# Designing a minibinder against an HPt domain

Target, an HPt domain-containing protein from Rhodobacterales: MIDWTRVADLHDEIGEAGFNEVVEVFVQEMDSIVAQLRDAPEPHQLEMTLHALRGGLLNLGFTHVSALCQQGEALAAKGHPDQVDTRSIVQGYDAACQIFLSEVAQRLGHKASAG

Starting binder, 77 residues: SVPMTPQQRRHVNLVRQLAQVARREQREKDALPPDSPRARDLQARIDTRLYLIRVFMRRLIEENPALRGVLAAIMAQ

Here is the predicted structure of the unmutated complex.
Amino acid sequence: MIDWTRVADLHDEIGEAGFNEVVEVFVQEMDSIVAQLRDAPEPHQLEMTLHALRGGLLNLGFTHVSALCQQGEALAAKGHPDQVDTRSIVQGYDAACQIFLSEVAQRLGHKASAG
Amino acid sequence: SVPMTPQQRRHVNLVRQLAQVARREQREKDALPPDSPRARDLQARIDTRLYLIRVFMRRLIEENPALRGVLAAIMAQ
Repeated sequence: MIDWTRVADLHDEIGEAGFNEVVEVFVQEMDSIVAQLRDAPEPHQLEMTLHALRGGLLNLGFTHVSALCQQGEALAAKGHPDQVDTRSIVQGYDAACQIFLSEVAQRLGHKASAG
Repeated sequence: SVPMTPQQRRHVNLVRQLAQVARREQREKDALPPDSPRARDLQARIDTRLYLIRVFMRRLIEENPALRGVLAAIMAQ
């Protein structure tokens, strides 16, 4: 599920143009991080990688995937990086990102915010 | 003194806007009990603004290292 209230708040705070720049950069940054998880994440870097991914996901209200990242980050911090379910994180991100990109205009664009 | 592309200028302005939002949210949070639901929500919002700021600053400095001083000034107010 996506927290569209947070998405709308960000949009209202920085305007449509600023929001579009955030979305563009977000997709580039998160896709790069998720690609690292998809390919072969280094166990020693996993805590830091999930921390970074979680931070980005919270910005656009990806609450479910963010929770998965938080659980994985906690496991890695306890010395169990091999127990992190990176497949679920990658799959969750891909699904949430598709939903976000397909719905964001509808959720915000009908009011045709000034930006 | 530092030349910027139009996109870099928009991103520098975005960092400035996000910093202003974060400062406003921090002032509101400081006026609330630390464990209140609103204070926790404001902290989460501030954390996301700071994350975005860091992402844009990193990308800007990678593209144009001379922007480091401009960005530092924005963050110092």

The site was a helical face of the target, where acidic residues (D9, E13, E21, E29) lay among nonpolar ones (L10, I14, V22, V25). The binder's first helix set L14 and L18 against target I14, and formed salt bridges from R10 to target E21 and from R24 to target E13. Its second helix placed L52 and F56 on the nonpolar patch around target V22, Y51 by target G55, G56 and N59, and arginines by target D9 and E29.

All structures and binding outcomes here were computed, and none was measured. Each trial mutated the best binder so far, called the working design, and was compared with it.

## 1. R10->N

R10->N was predicted to weaken binding. In the binder's first helix, R10 had formed a salt bridge with target E21. Asparagine is shorter and uncharged, so it could not replace that pairing, although the variant's pose was too uncertain to show what it did instead. The mutation was dropped.

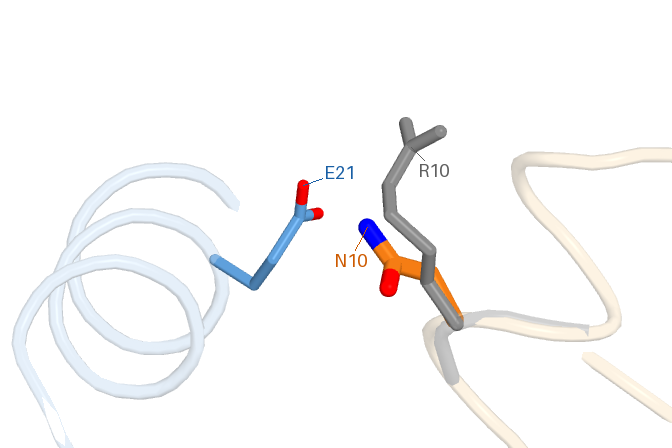
R10->N near target E21, with the variant laid onto the earlier pose, the old side chain in gray, the new one in orange and the target in blue. The close-ups each come from a single predicted structure, whose polar contacts are dashed; the text follows the consensus of the predictions, so the two can differ.

## 2. R10->M/F56->A

Together, R10->M/F56->A greatly weakened predicted binding. Methionine removed the charge facing target E21, while alanine removed the second-helix ring that had covered target V22 and V25. Either loss could have mattered, and the complex could not be modelled reliably. Neither mutation was kept.

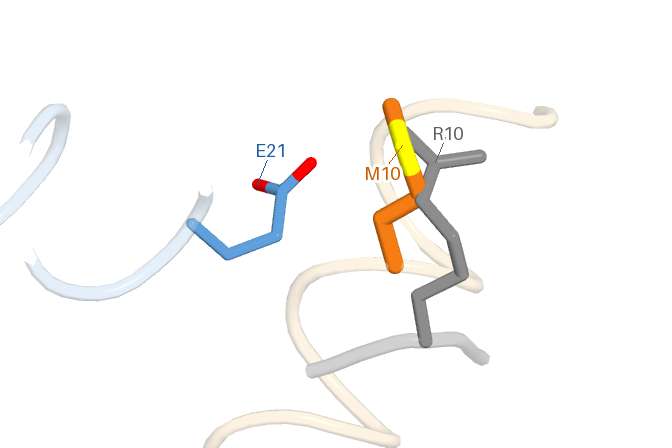
R10->M shown with target E21.

## 3. R10->I/Q17->H

Predicted binding weakened with R10->I/Q17->H. Isoleucine gave up the salt bridge to target E21, although binder Q7 now hydrogen-bonded to that glutamate. Q17 had only grazed target I14, and its replacement rested against target E13. Nearby, binder L14 lost its contact with target G18, and binder L18 with target I14. The lost charge and looser packing were both plausible causes, and the pair was discarded.

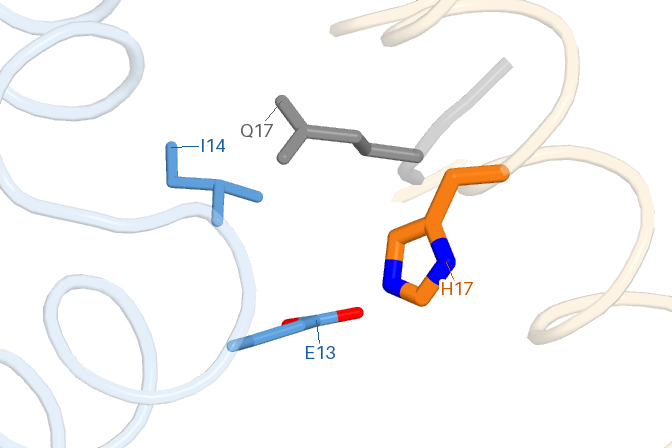
Q17->H beside target E13 and I14.

## 4. R24->Q

R24->Q left predicted binding about the same. The first-helix arginine had paired with target E13, whereas glutamine found no lasting partner. A salt bridge exposed to water often contributes little, because both charges are well solvated when apart, and that may have applied here. The working design retained R24.

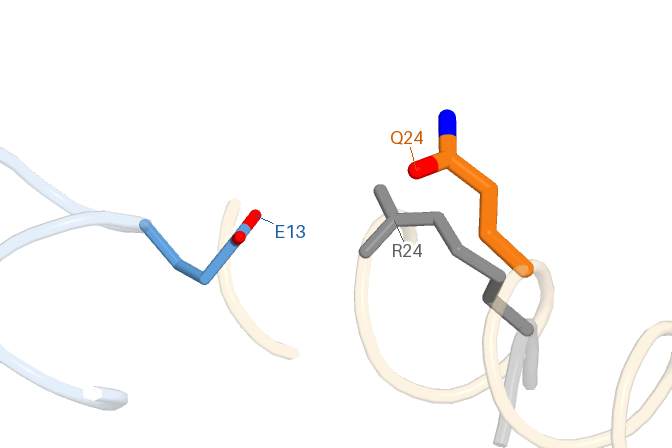
R24->Q shown with target E13.

## 5. R58->I/R59->K

Little changed in predicted binding with R58->I/R59->K. Both second-helix arginines had formed salt bridges with target E29, and R59 had also hydrogen-bonded to target Q28. Isoleucine made no persistent contact, and lysine preserved only the packing against target V25. These polar links therefore seemed dispensable in this setting, but with no gain, both arginines stayed.

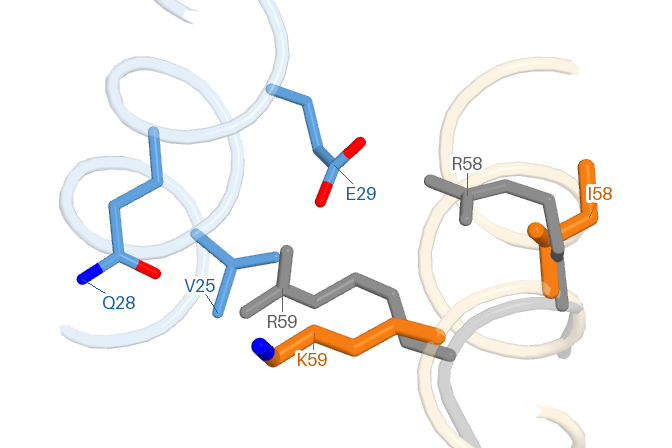
R58->I and R59->K near target V25, Q28 and E29.

## 6. R45->D/V55->R

R45->D/V55->R made no appreciable difference to predicted binding. Reversing the charge at binder position 45 exchanged a salt bridge with target D9 for one with target R6. Further along the second helix, V55 had leaned on target E29, and the new arginine paired with that glutamate as binder R58 let go. Charged partners were swapped, apparently without net benefit, and the pair was set aside.

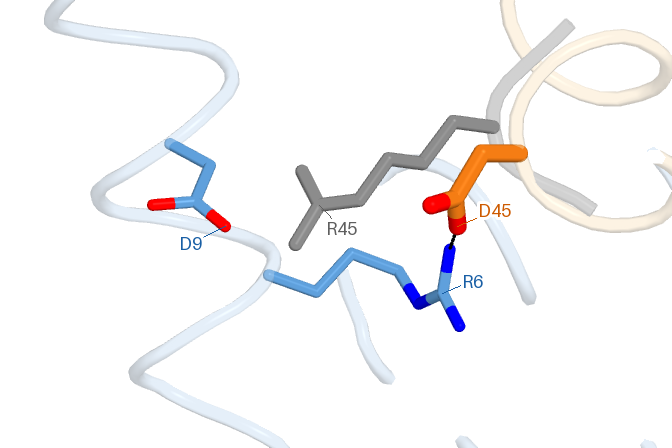
R45->D with target R6 and D9.

## 7. F56->Y/R58->Q

F56->Y/R58->Q was predicted to weaken binding sharply. Tyrosine added a hydroxyl to the ring that had lain on target V22 and V25, and glutamine removed a charge facing target E29. No dependable pose emerged. Since R58 had been replaced at little cost in trial 5, suspicion fell on the hydroxyl, which is costly to bury against valines, but the two effects were not separated. Both mutations were dropped.

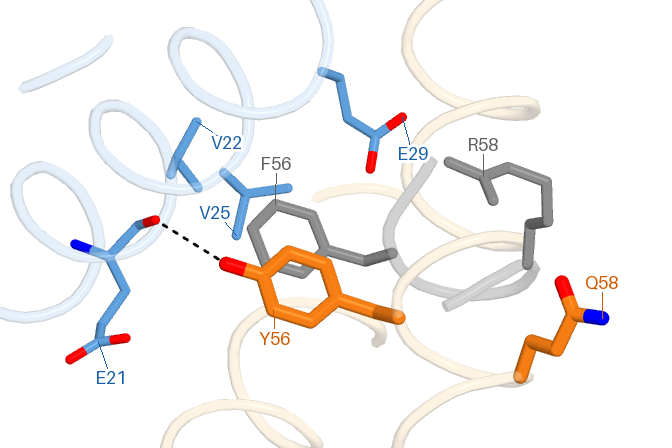
F56->Y and R58->Q with target E21, V22, V25 and E29.

## 8. Q7->R/Y51->W

With Q7->R/Y51->W, predicted binding strengthened greatly. Y51, in the binder's second helix, had lain against target G55, G56 and N59. Tryptophan still touched G56 and also reached target F26 and M30, whose nonpolar side chains suit a broad indole ring. At binder position 7, neither glutamine nor arginine held a steady contact, though added positive charge could have complemented the acidic site. The new packing was the more visible explanation, but neither mutation was tested alone. Both entered the working design.

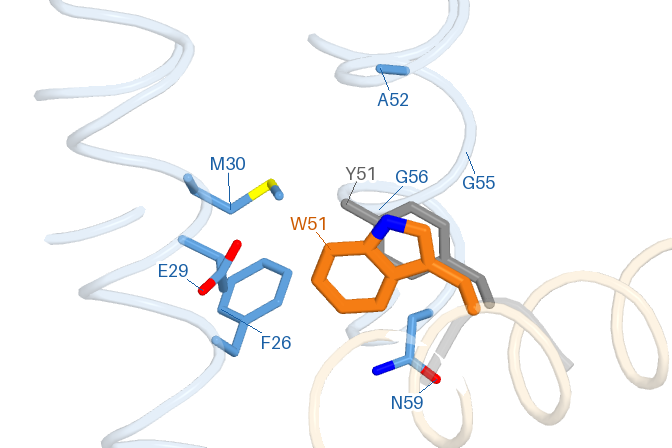
Y51->W among target F26, E29, M30, A52, G55, G56 and N59.

## 9. V55->K

V55->K weakened binding in the prediction. Like valine, lysine packed against target E29, but it formed no salt bridge there, and binder R58 lost its own. New contacts from binder T48 to the backbone of target N59 and from binder F56 to target E21 evidently did not compensate. Lysine may have brought a charge into the interface without pairing it, unlike the arginine of trial 6. V55 was retained.

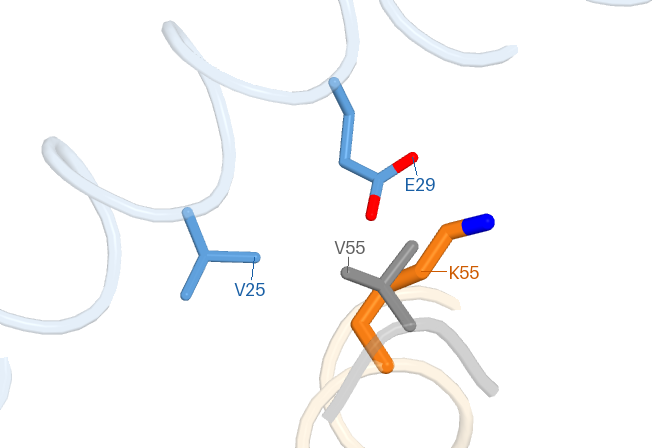
V55->K next to target V25 and E29.

## 10. H11->W

Predicted binding held roughly level after H11->W. The first-helix histidine had packed against target E21 and hydrogen-bonded to it. Tryptophan, also a ring with an NH donor, preserved the hydrogen bond and moved its packing to target V25. The position accommodated the larger ring without apparent benefit, so H11 stayed.

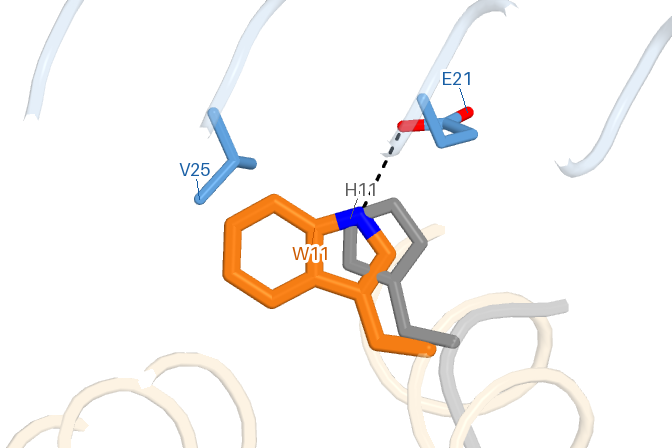
H11->W with target E21 and V25.

## 11. R58->Y

For R58->Y, the prediction was weaker binding. The salt bridge to target E29 disappeared, and tyrosine made no stable contact in return. That loss was an incomplete explanation, since the same bridge had gone harmlessly in trials 5 and 6. The bulky ring or the changed working design may have mattered, but the contacts did not settle it. The mutation was rejected.

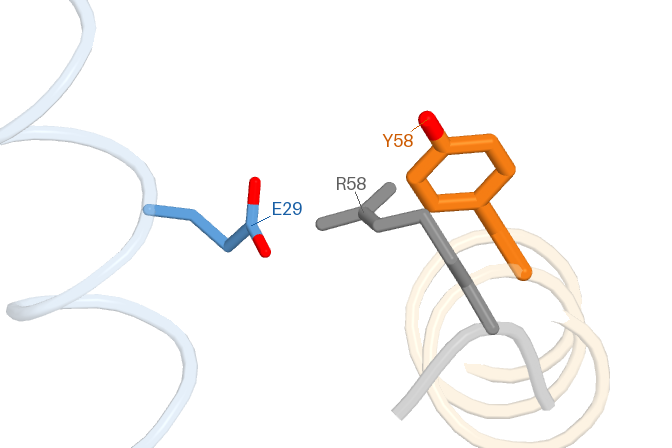
R58->Y near target E29.

## 12. L14->Y/R59->K

A large loss of predicted binding followed L14->Y/R59->K. Binder L14 had fitted against target I14 and G18. Tyrosine stayed on G18 and hydrogen-bonded to its backbone, but left I14. K59 again kept only the contact with target V25. Elsewhere, binder Q17 came away from target I14 and W51 from target G56, while R49 replaced R24 as the partner of target E13. Because R59->K had been tolerated in trial 5, an oversized tyrosine shifting the binder was the likelier cause, though unproven. Neither mutation was carried forward.

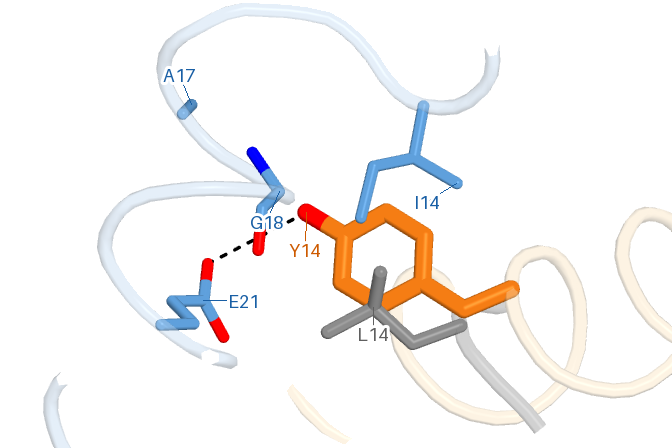
L14->Y with target I14, A17, G18 and E21.

## 13. R10->K

R10->K was predicted to leave binding essentially unchanged. Lysine did not maintain the salt bridge to target E21, yet it preserved the positive charge. Every variant with an uncharged residue here had fared worse, albeit two of them with a second mutation. This suggested that charge near the acidic surface mattered more than the particular bridge. R10 remained in the working design.

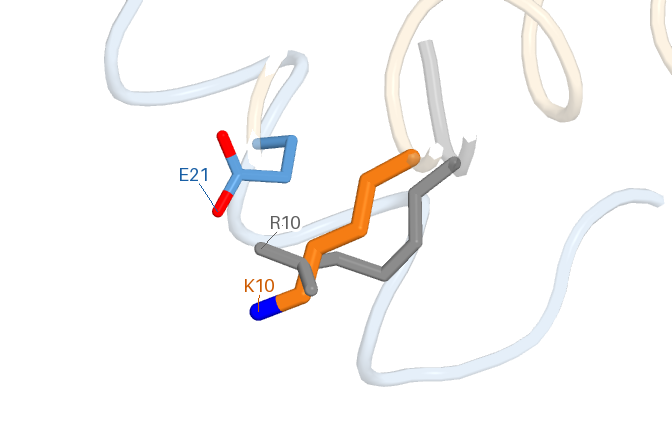
R10->K shown with target E21.

## 14. R7->D

R7->D weakened predicted binding substantially. Neither side chain had a steady target contact, so direct contacts did not explain the result. Electrostatic forces act over a distance, however, and an aspartate in this part of the first helix could have been repelled by target E21. The result also cautioned against crediting trial 8 to tryptophan alone. R7 was kept.

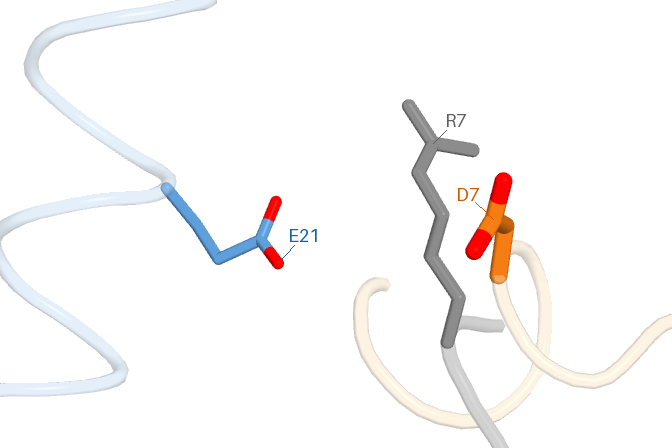
R7->D near target E21.

## 15. V55->L

V55->L was predicted to strengthen binding. Valine had touched only target E29, whereas the longer leucine also reached target V25. Binder T48 gained a hydrogen bond to the backbone of target N59, but that had also appeared with lysine in trial 9. Fuller nonpolar packing without an added charge was thus the more convincing reason, and leucine's greater helix propensity may have helped. L55 joined the working design.

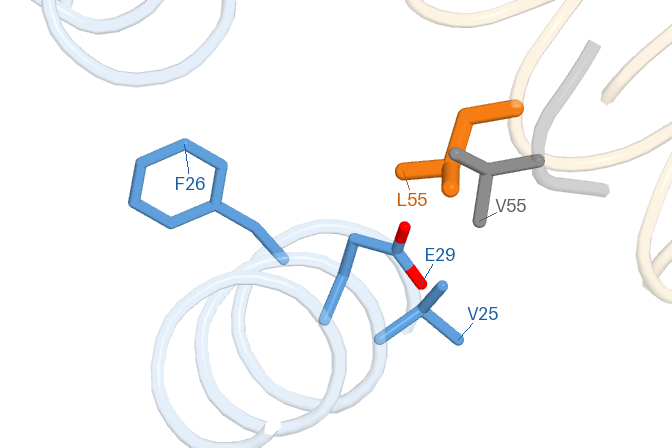
V55->L with target V25, F26 and E29.

## 16. Q17->V/R24->H

Predicted binding fell steeply with Q17->V/R24->H. In the working design, binder Q17 had packed on target I14 and hydrogen-bonded to its backbone. Valine, short and lacking a side-chain donor, only brushed target E13 and I14. Histidine gave up R24's salt bridge to target E13, and binder T48 lost its bond to the backbone of target N59. The neutral result of trial 4 pointed toward Q17 as the costlier loss, although that had involved a different substitution in an earlier design. The pair was dropped.

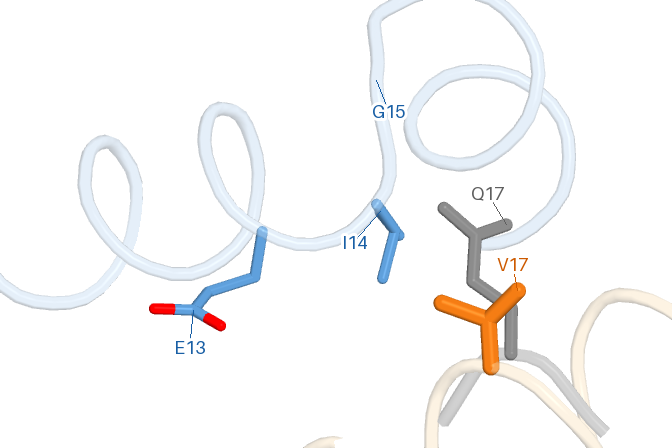
Q17->V beside target E13, I14 and G15.

## 17. V21->I

V21->I had little effect on predicted binding. Both side chains rested on target E13 from the binder's first helix. The extra carbon found no new partner, and binder Q17 lost its packing against target I14. Added bulk seemed to offer nothing here, so V21 stayed.

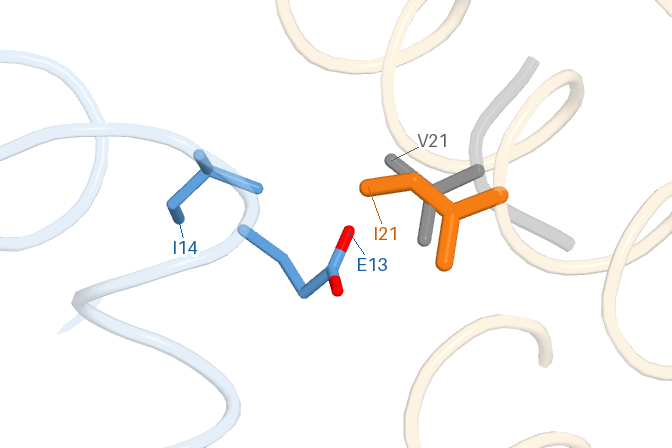
V21->I with target E13 and I14.

## 18. D41->E

After D41->E, predicted binding was much as before. The second-helix aspartate had made only glancing contact with target R6. Glutamate offered the same charge with a longer reach but settled on no partner, as might be expected at the fringe of an interface. It was not adopted.

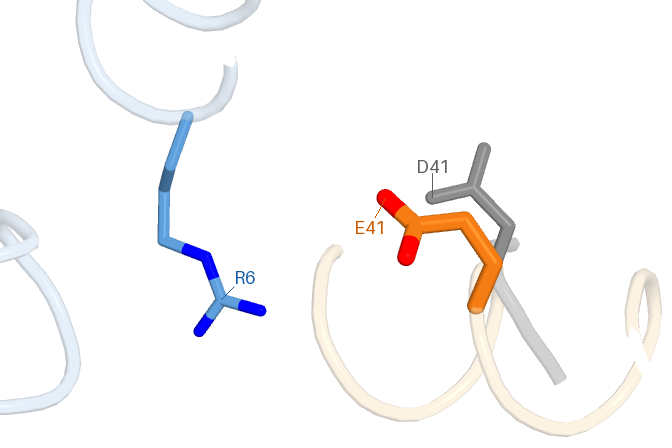
D41->E near target R6.

## 19. R49->H/L55->H

R49->H/L55->H was predicted to weaken binding markedly. Binder R49 had formed a salt bridge with target D9, which histidine exchanged for hydrogen bonds to target R6 and E13. H55 touched target V25 and E29 as leucine had, but with a more polar ring. Binder W51 also lost its packing on target N59, and T48 its bond to that residue's backbone. Lost charge, a poorer match to V25 or both could have been responsible. Neither mutation was kept.

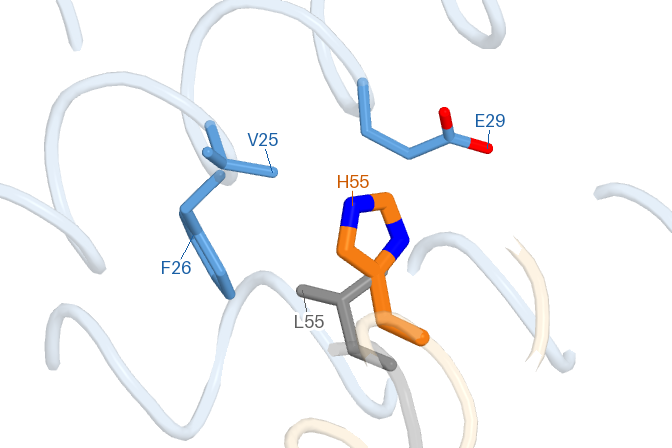
L55->H with target V25, F26 and E29.

## The resulting design

The best design was the working design from trial 15: SVPMTPRQRRHVNLVRQLAQVARREQREKDALPPDSPRARDLQARIDTRLWLIRLFMRRLIEENPALRGVLAAIMAQ

It carried Q7->R/Y51->W/V55->L, had a confidently modelled interface and was predicted to bind much more strongly than the starting binder.

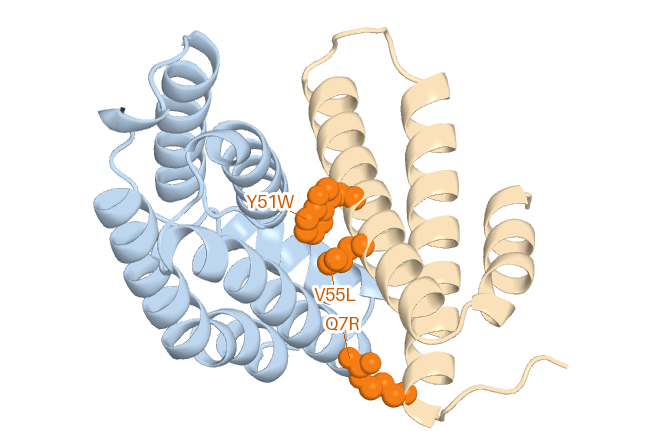
The whole final complex, with the target in pale blue, the binder in pale orange and the side chains that differ from the start as orange spheres.

## What this target wants from a binder

The predictions favored a nonpolar core on the binder's second helix: tryptophan at 51 reaching target F26 and M30, leucine at 55 across target V25 and E29, and phenylalanine at 56 on target V22 and V25. L52 and T48 flanked these contacts but were never varied. On the first helix, they favored leucine at 14 and a glutamine at 17 able to reach the backbone of target I14. The evidence for positions 14, 17, 51 and 56 came only from paired mutations.

Around this core, the predictions favored positive charge at binder positions 7 and 10, near target E21, even without a steady salt bridge. Arginine was also the safer choice at 49 and 58, while positions 11, 21, 24, 41 and 45 tolerated some change.

The single mutations to avoid, by these predictions, were aspartate at 7, asparagine at 10, lysine at 55 and tyrosine at 58. Paired trials also argued against tyrosine at 14, valine at 17, histidine at 55, and alanine or tyrosine at 56.